The target is a DUF6894 domain-containing protein from an unclassified Rhizobium.

Target sequence: MHGASMPLFFFNLRRQERHEIDHEGIAFDTLEDAREDAVNSLREIVADELRAGRSVDLTAIEIADNRGEIVAVVTIEEAVLKPLSEGAA

Starting nanobody, the first reference, numbered sequentially along the chain: QVQLQESGGGLVQAGGSLRLSCAASERTISDYNVGWFRQGPGKEREFAAAISWSGVSTYYADSVKGRFTISRDNDKNTVYLQMNSLKPDDTAVYYCAARSYLSARRLRRESSASYWGQGTQVTVSS

Every structure and outcome here comes from computation, and none from an assay.

Would p.Gly55Asp with p.Arg105His hurt how this binder sticks to the target? Yes, it is predicted to hurt, so the reference stands. Gly55 in CDR2 grazes target Asp48, while Arg105 in CDR3 forms a salt bridge with target Asp37. The variant cannot be placed reliably. An acid beside Asp48 may be crowded or repelled, but the edits cannot be judged separately.

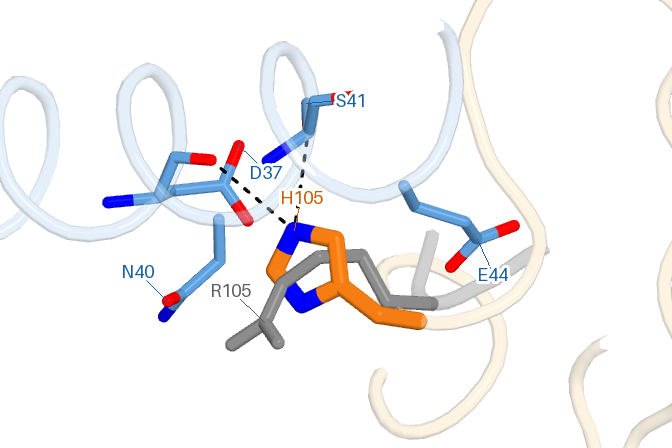
The p.Arg105His edit near target Asp37, Asn40, Ser41 and Glu44, with the old side chain gray, the new one orange and target residues blue. The close-ups each come from a single predicted structure, whose polar contacts are dashed; the text follows the consensus of the predictions, so the two can differ.

Is the design with p.Val34Met and p.Val56Asp a stronger binder? No, it is predicted to be far weaker and is dropped. Val34 in CDR1 makes no lasting target contact, but Val56 in CDR2 rests against target Ala47, Asp48 and Arg51. No dependable complex emerges, perhaps because a charged group replaces that compact, nonpolar contact.

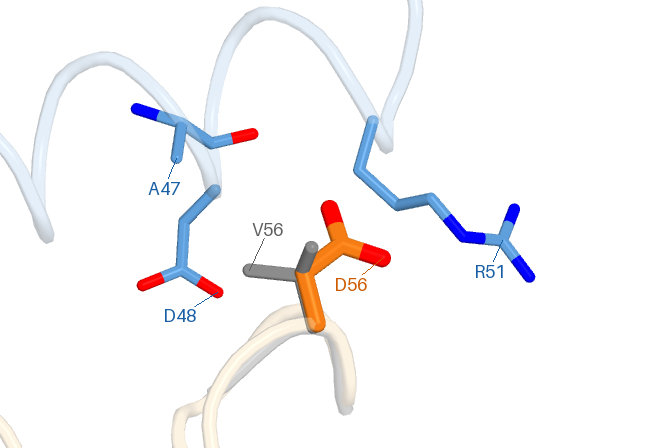
The p.Val56Asp edit laid onto the reference pose, beside target Ala47, Asp48 and Arg51.

How do p.Leu102Ile and p.Arg105Tyr look for binding? Unremarkable: predicted binding is about the same, and neither is kept. In CDR3, Ile102 meets target Phe11 and Leu13 as leucine does. Tyr105 gives up the salt bridge but still touches target Asp37 and Asn40 and keeps its backbone hydrogen bond to target Glu44. Binder Trp53 gains a hydrogen bond to target Asp48. The charge at 105 seems dispensable.

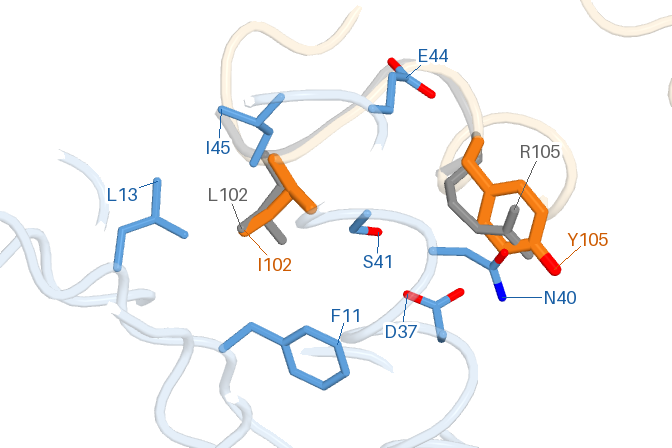
The p.Leu102Ile and p.Arg105Tyr edits with target Phe11, Leu13, Asp37, Asn40 and Glu44.

Say whether p.Val56Arg with p.Tyr101Trp raises binding. It doesn't; predicted binding falls sharply, and the reference stays. Tyr101 in CDR3 hydrogen-bonds to the backbone of target Phe11 and Glu20. Tryptophan lacks its hydroxyl, while arginine at 56 puts a long, charged chain in place of valine near target Arg51. Either could explain why the variant's position is uncertain.

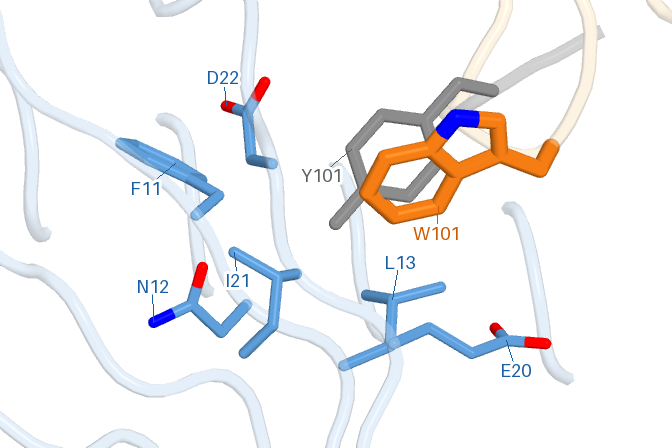
The p.Tyr101Trp edit near target Phe11, Leu13, Glu20 and Asp22.

What verdict would you give p.Arg105His with p.Arg106Ile? Very favourable: predicted binding rises greatly, and this becomes the reference. Both CDR3 arginines give up salt bridges to target Asp37, and binder Arg109 forms one instead. His105 touches target Asp37 and Asn40 and preserves the backbone bond to target Glu44. Ile106 lies against target Ile26 and Asp37. Thinning a cluster of positive charges and setting a hydrophobic residue beside Ile26 may help, though neither edit earns the credit alone.

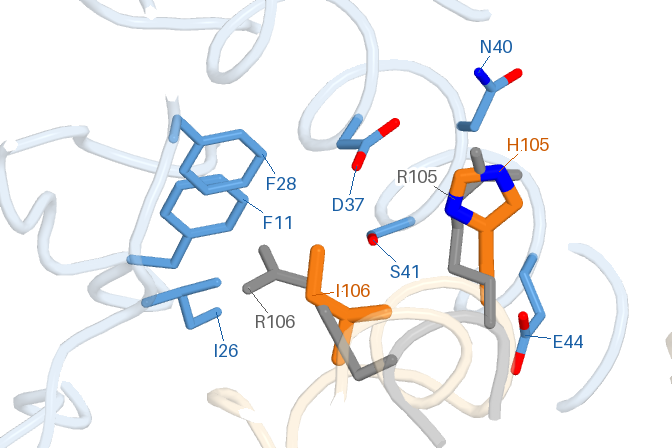
The p.Arg105His and p.Arg106Ile edits with target Phe11, Ile26, Asp37 and Asn40.

Rate p.Tyr101Arg with p.Ser112Gly as a modification to the binder. Beneficial, the prediction says, and both CDR3 edits enter the reference. Position 101 trades a hydrogen bond to the backbone of target Phe11 and contacts with target Leu13 and Asp22 for a salt bridge to target Glu20, although it also nears the like-charged target Arg18. Gly112 only brushes target Ile26, where serine made fuller contact, and binder Ser111 now rests on target Ala27. Charge pairing or a more flexible loop could account for the gain.

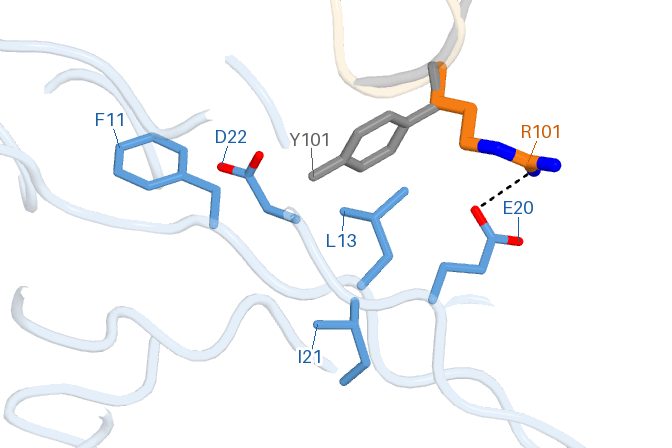
The p.Tyr101Arg edit near target Phe11, Leu13, Glu20 and Asp22.

Would p.Ala104Arg with p.Ser111Tyr hurt binding? Yes, badly, according to the prediction, so both are discarded. In CDR3, Ala104 hydrogen-bonds through its backbone to target Glu44, and Ser111 bonds to the backbone of target Ala27. The variant finds no convincing placement. Such close approaches may leave little room for large side chains.

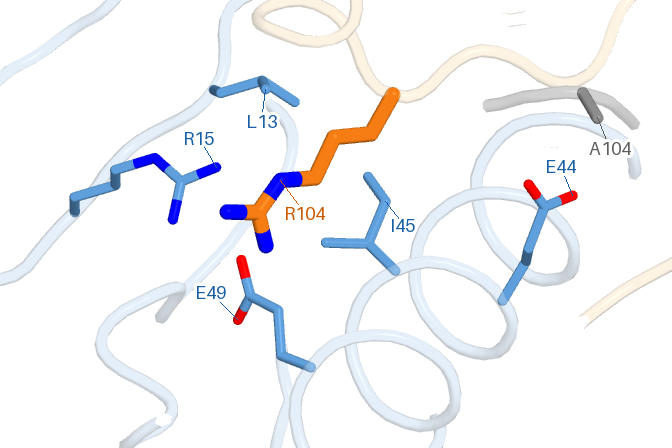
The p.Ala104Arg edit laid onto the reference pose, near target Leu13, Glu44 and Ile45.

Is the variant with p.His105Gly and p.Ile106Arg a stronger binder? No, it is modelled as much weaker, and the reference holds. Gly105 loses histidine's steady contacts, including the backbone bond to target Glu44. Arg106 touches target Asp37 without a salt bridge and leaves target Ile26. Binder Ser103 also loses its hydrogen bond to target Ser41. New contacts with target Glu24 and Gly25 apparently cannot compensate for this loosened stretch of CDR3.

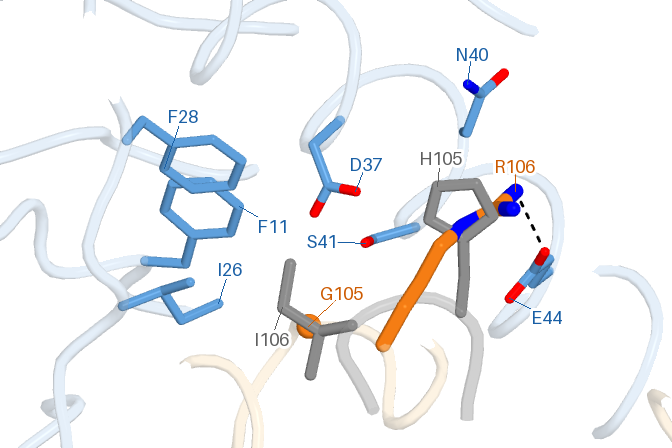
The p.His105Gly and p.Ile106Arg edits with target Ile26, Asp37, Asn40 and Glu44.

How do p.Ser52Asn and p.Ser103Asp look for binding? Very poor: predicted binding deteriorates steeply, and neither is retained. Ser52 in CDR2 hydrogen-bonds to target Asp48, and Ser103 in CDR3 bonds to target Ser41 while touching target Glu44. The variant's arrangement is unresolved. Both sites may need a small hydroxyl side chain, and Asp103 would also bring negative charge next to Glu44.

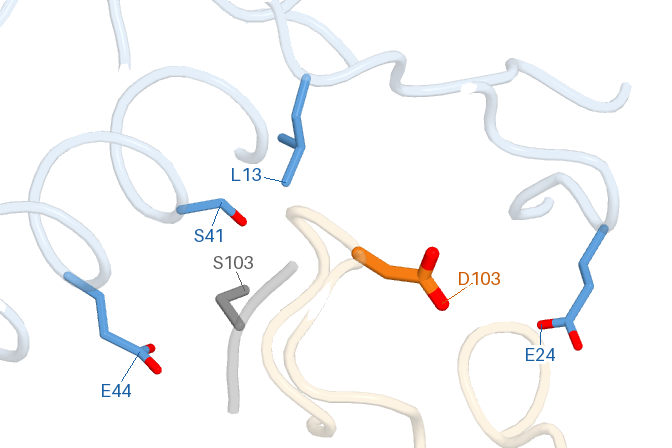
The p.Ser103Asp edit laid onto the reference pose, beside target Ser41 and Glu44.

Say whether p.Ser103Val with p.Ile106Glu raises binding. It doesn't; computed binding drops heavily, leaving the reference unchanged. Valine cannot make serine's side-chain hydrogen bond to target Ser41, and glutamate puts an acid where isoleucine meets target Ile26 and Asp37. Both are plausible liabilities, but there is no trustworthy complex to tell them apart.

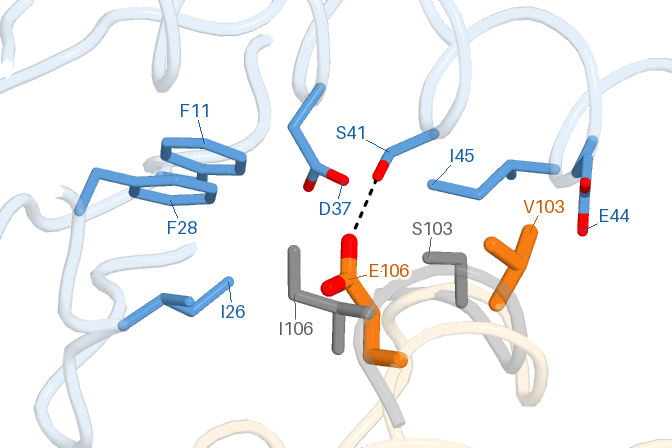
The p.Ser103Val and p.Ile106Glu edits with target Ile26, Asp37, Ser41 and Glu44.

What verdict would you give p.Ser57Phe with p.Gly112Ala? Neutral: predicted binding is roughly flat, so the reference remains. In CDR2, Phe57 exchanges serine's hydrogen bond to target Asp48 for contact along target Glu44, Ala47 and Asp48, while binder Trp53 picks up a bond to Asp48. Ala112 sits more fully against target Ile26. The added contact may merely offset what is lost.

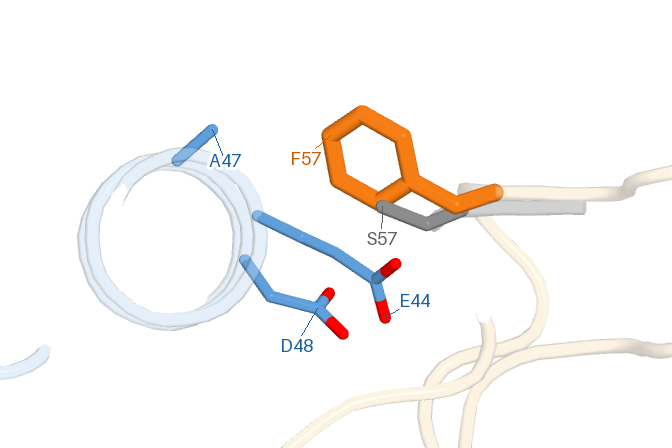
The p.Ser57Phe edit beside target Glu44, Ala47 and Asp48.

Rate p.Ser100Asp with p.Ser114Leu as a modification to the binder. Beneficial in the model, and this design becomes the reference. Both sites lie in CDR3, and position 100 has no steady target contact before or after. Leu114 leans on target Glu24, to which serine hydrogen-bonded. In CDR2, binder Ser52, Trp53 and Ser54 gain contacts, but Ser57 loses its bond to target Asp48, and binder Arg99 loses salt bridges to target Asp22 and Glu24. These mixed changes do not clearly explain the improvement.

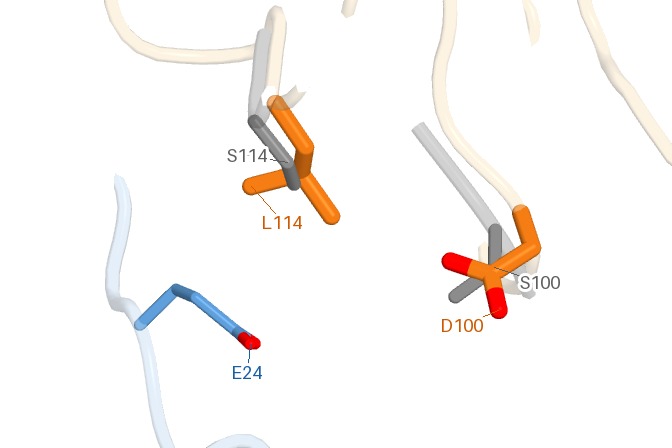
The p.Ser100Asp and p.Ser114Leu edits with target Glu24.

Would p.Arg109Phe with p.Leu114Thr hurt binding? Yes, it is predicted to hurt severely, and the reference is kept. Arg109 in CDR3 bonds to the backbone of target Ala27, lies against target Phe28 and pairs with target Asp37. Phenylalanine can supply neither polar interaction, and threonine offers target Glu24 less surface than leucine. The variant cannot be positioned with confidence, so these explanations remain inferences.

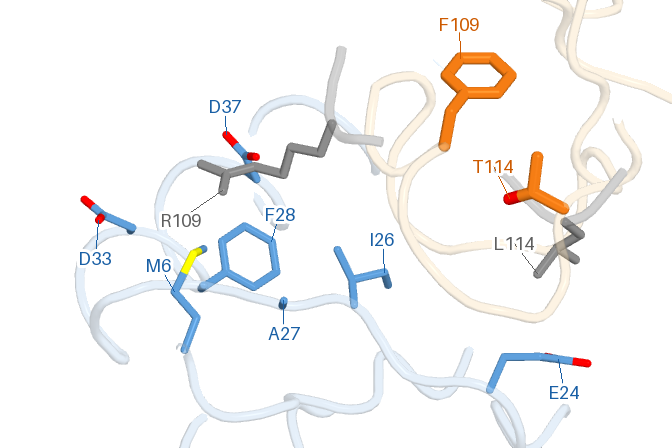
The p.Arg109Phe and p.Leu114Thr edits laid onto the reference pose, with target Glu24, Ala27, Phe28 and Asp37.

Is the design with p.Ile106Tyr and p.Arg109Lys a stronger binder? No, it is expected to be far weaker and is set aside. Tyr106 keeps the contacts isoleucine now makes with target Phe11 and Ile26, and reaches target Phe28 and Ser41 too. Lys109 still touches Phe28 but loses the bond to target Ala27 and the salt bridge to target Asp37. Arginine's broad guanidinium group may matter beyond its charge, or tyrosine may be too bulky.

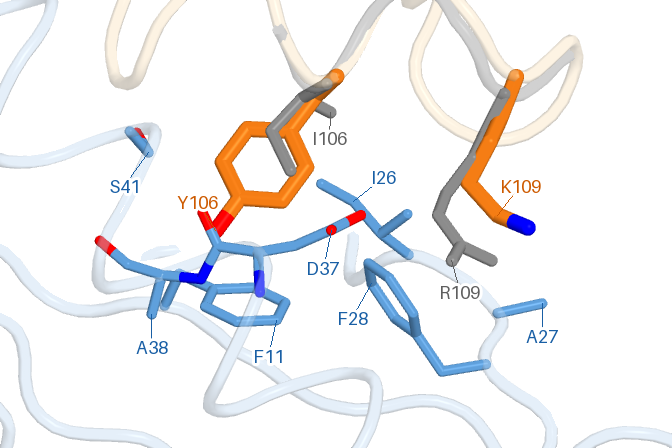
The p.Ile106Tyr and p.Arg109Lys edits with target Phe11, Ile26, Ala27, Phe28 and Asp37.

How do p.Ala104Arg and p.Leu114Arg look for binding? Very poor, with a large predicted loss, so neither is adopted. Ala104 bonds through its backbone to target Glu44, and Leu114 rests on target Glu24. Arginines might seem to suit these acids, yet no reliable complex forms in the model. Both designs containing Arg104 fare badly, which suggests crowding, though each includes another edit.

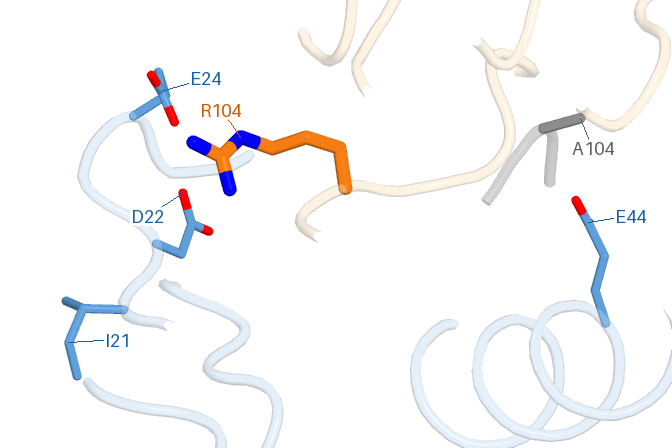
The p.Ala104Arg edit laid onto the reference pose, with target Asp22, Glu24 and Glu44.

Say whether p.Gly55Gln with p.Ser103Leu raises binding. It doesn't; predicted binding is much lower, and the reference stands. Gly55 skims target Asp48 and Arg51, where glutamine adds bulk, and Leu103 lacks the hydroxyl that bonds to target Ser41. The variant's placement is doubtful. Aspartate, valine and leucine at 103 all accompany large losses, pointing to a preference for serine, although none is tested alone.

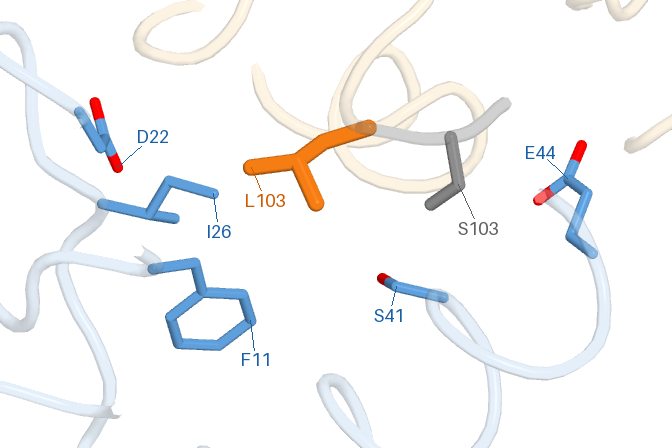
The p.Ser103Leu edit near target Phe11, Ile26, Ser41 and Glu44.

The best design overall carries p.Ser100Asp, p.Tyr101Arg, p.Arg105His, p.Arg106Ile, p.Ser112Gly and p.Ser114Leu. It is predicted to bind far better than the start, with a confidently modelled interface.

Final sequence: QVQLQESGGGLVQAGGSLRLSCAASERTISDYNVGWFRQGPGKEREFAAAISWSGVSTYYADSVKGRFTISRDNDKNTVYLQMNSLKPDDTAVYYCAARDRLSAHILRRESGALYWGQGTQVTVSS

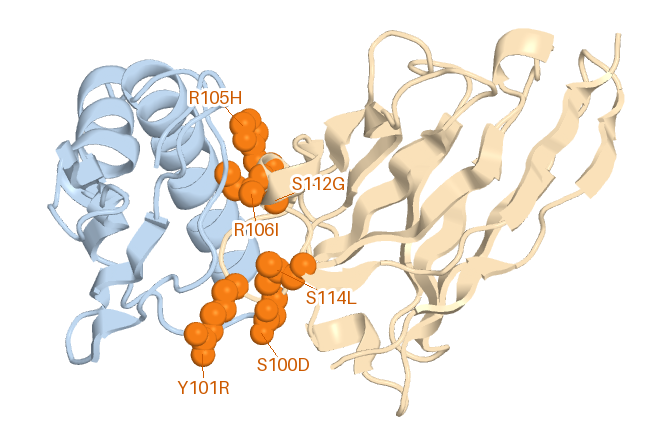
The whole final complex, with the target pale blue, the binder pale orange and side chains that differ from the start as orange spheres.

Against the target's helical stretch from Asp37 to Ala52, the predictions favour small, close-fitting binder residues. Ser52 and Ser54 hydrogen-bond to target Asp48, with Trp53, Gly55 and Val56 alongside. Ser103 bonds to target Ser41, while Tyr59 and the backbones of Ala104 and His105 bond to target Glu44. Position 105 appears to need a substantial side chain, but no positive charge.

For the patch formed by target Phe11, Leu13 and Ile26, they favour branched hydrophobic residues: leucine or isoleucine at 102 and isoleucine at 106. Arg109 ties target Ala27, Phe28 and Asp37 together, supported by Arg108 at Asp37 and Ser111 at Ala27, and Leu114 covers target Glu24. Arg101 arrives with a gain, but its salt bridge is absent from the final interface.

Because the edits come in pairs, the cautions are tentative. The predictions favour avoiding bulk at 55, 104 and 111, charge at 56 and 106, and any replacement of Ser103 or Arg109. Although this target surface is rich in acids, simply adding arginines is no dependable route to better predicted binding.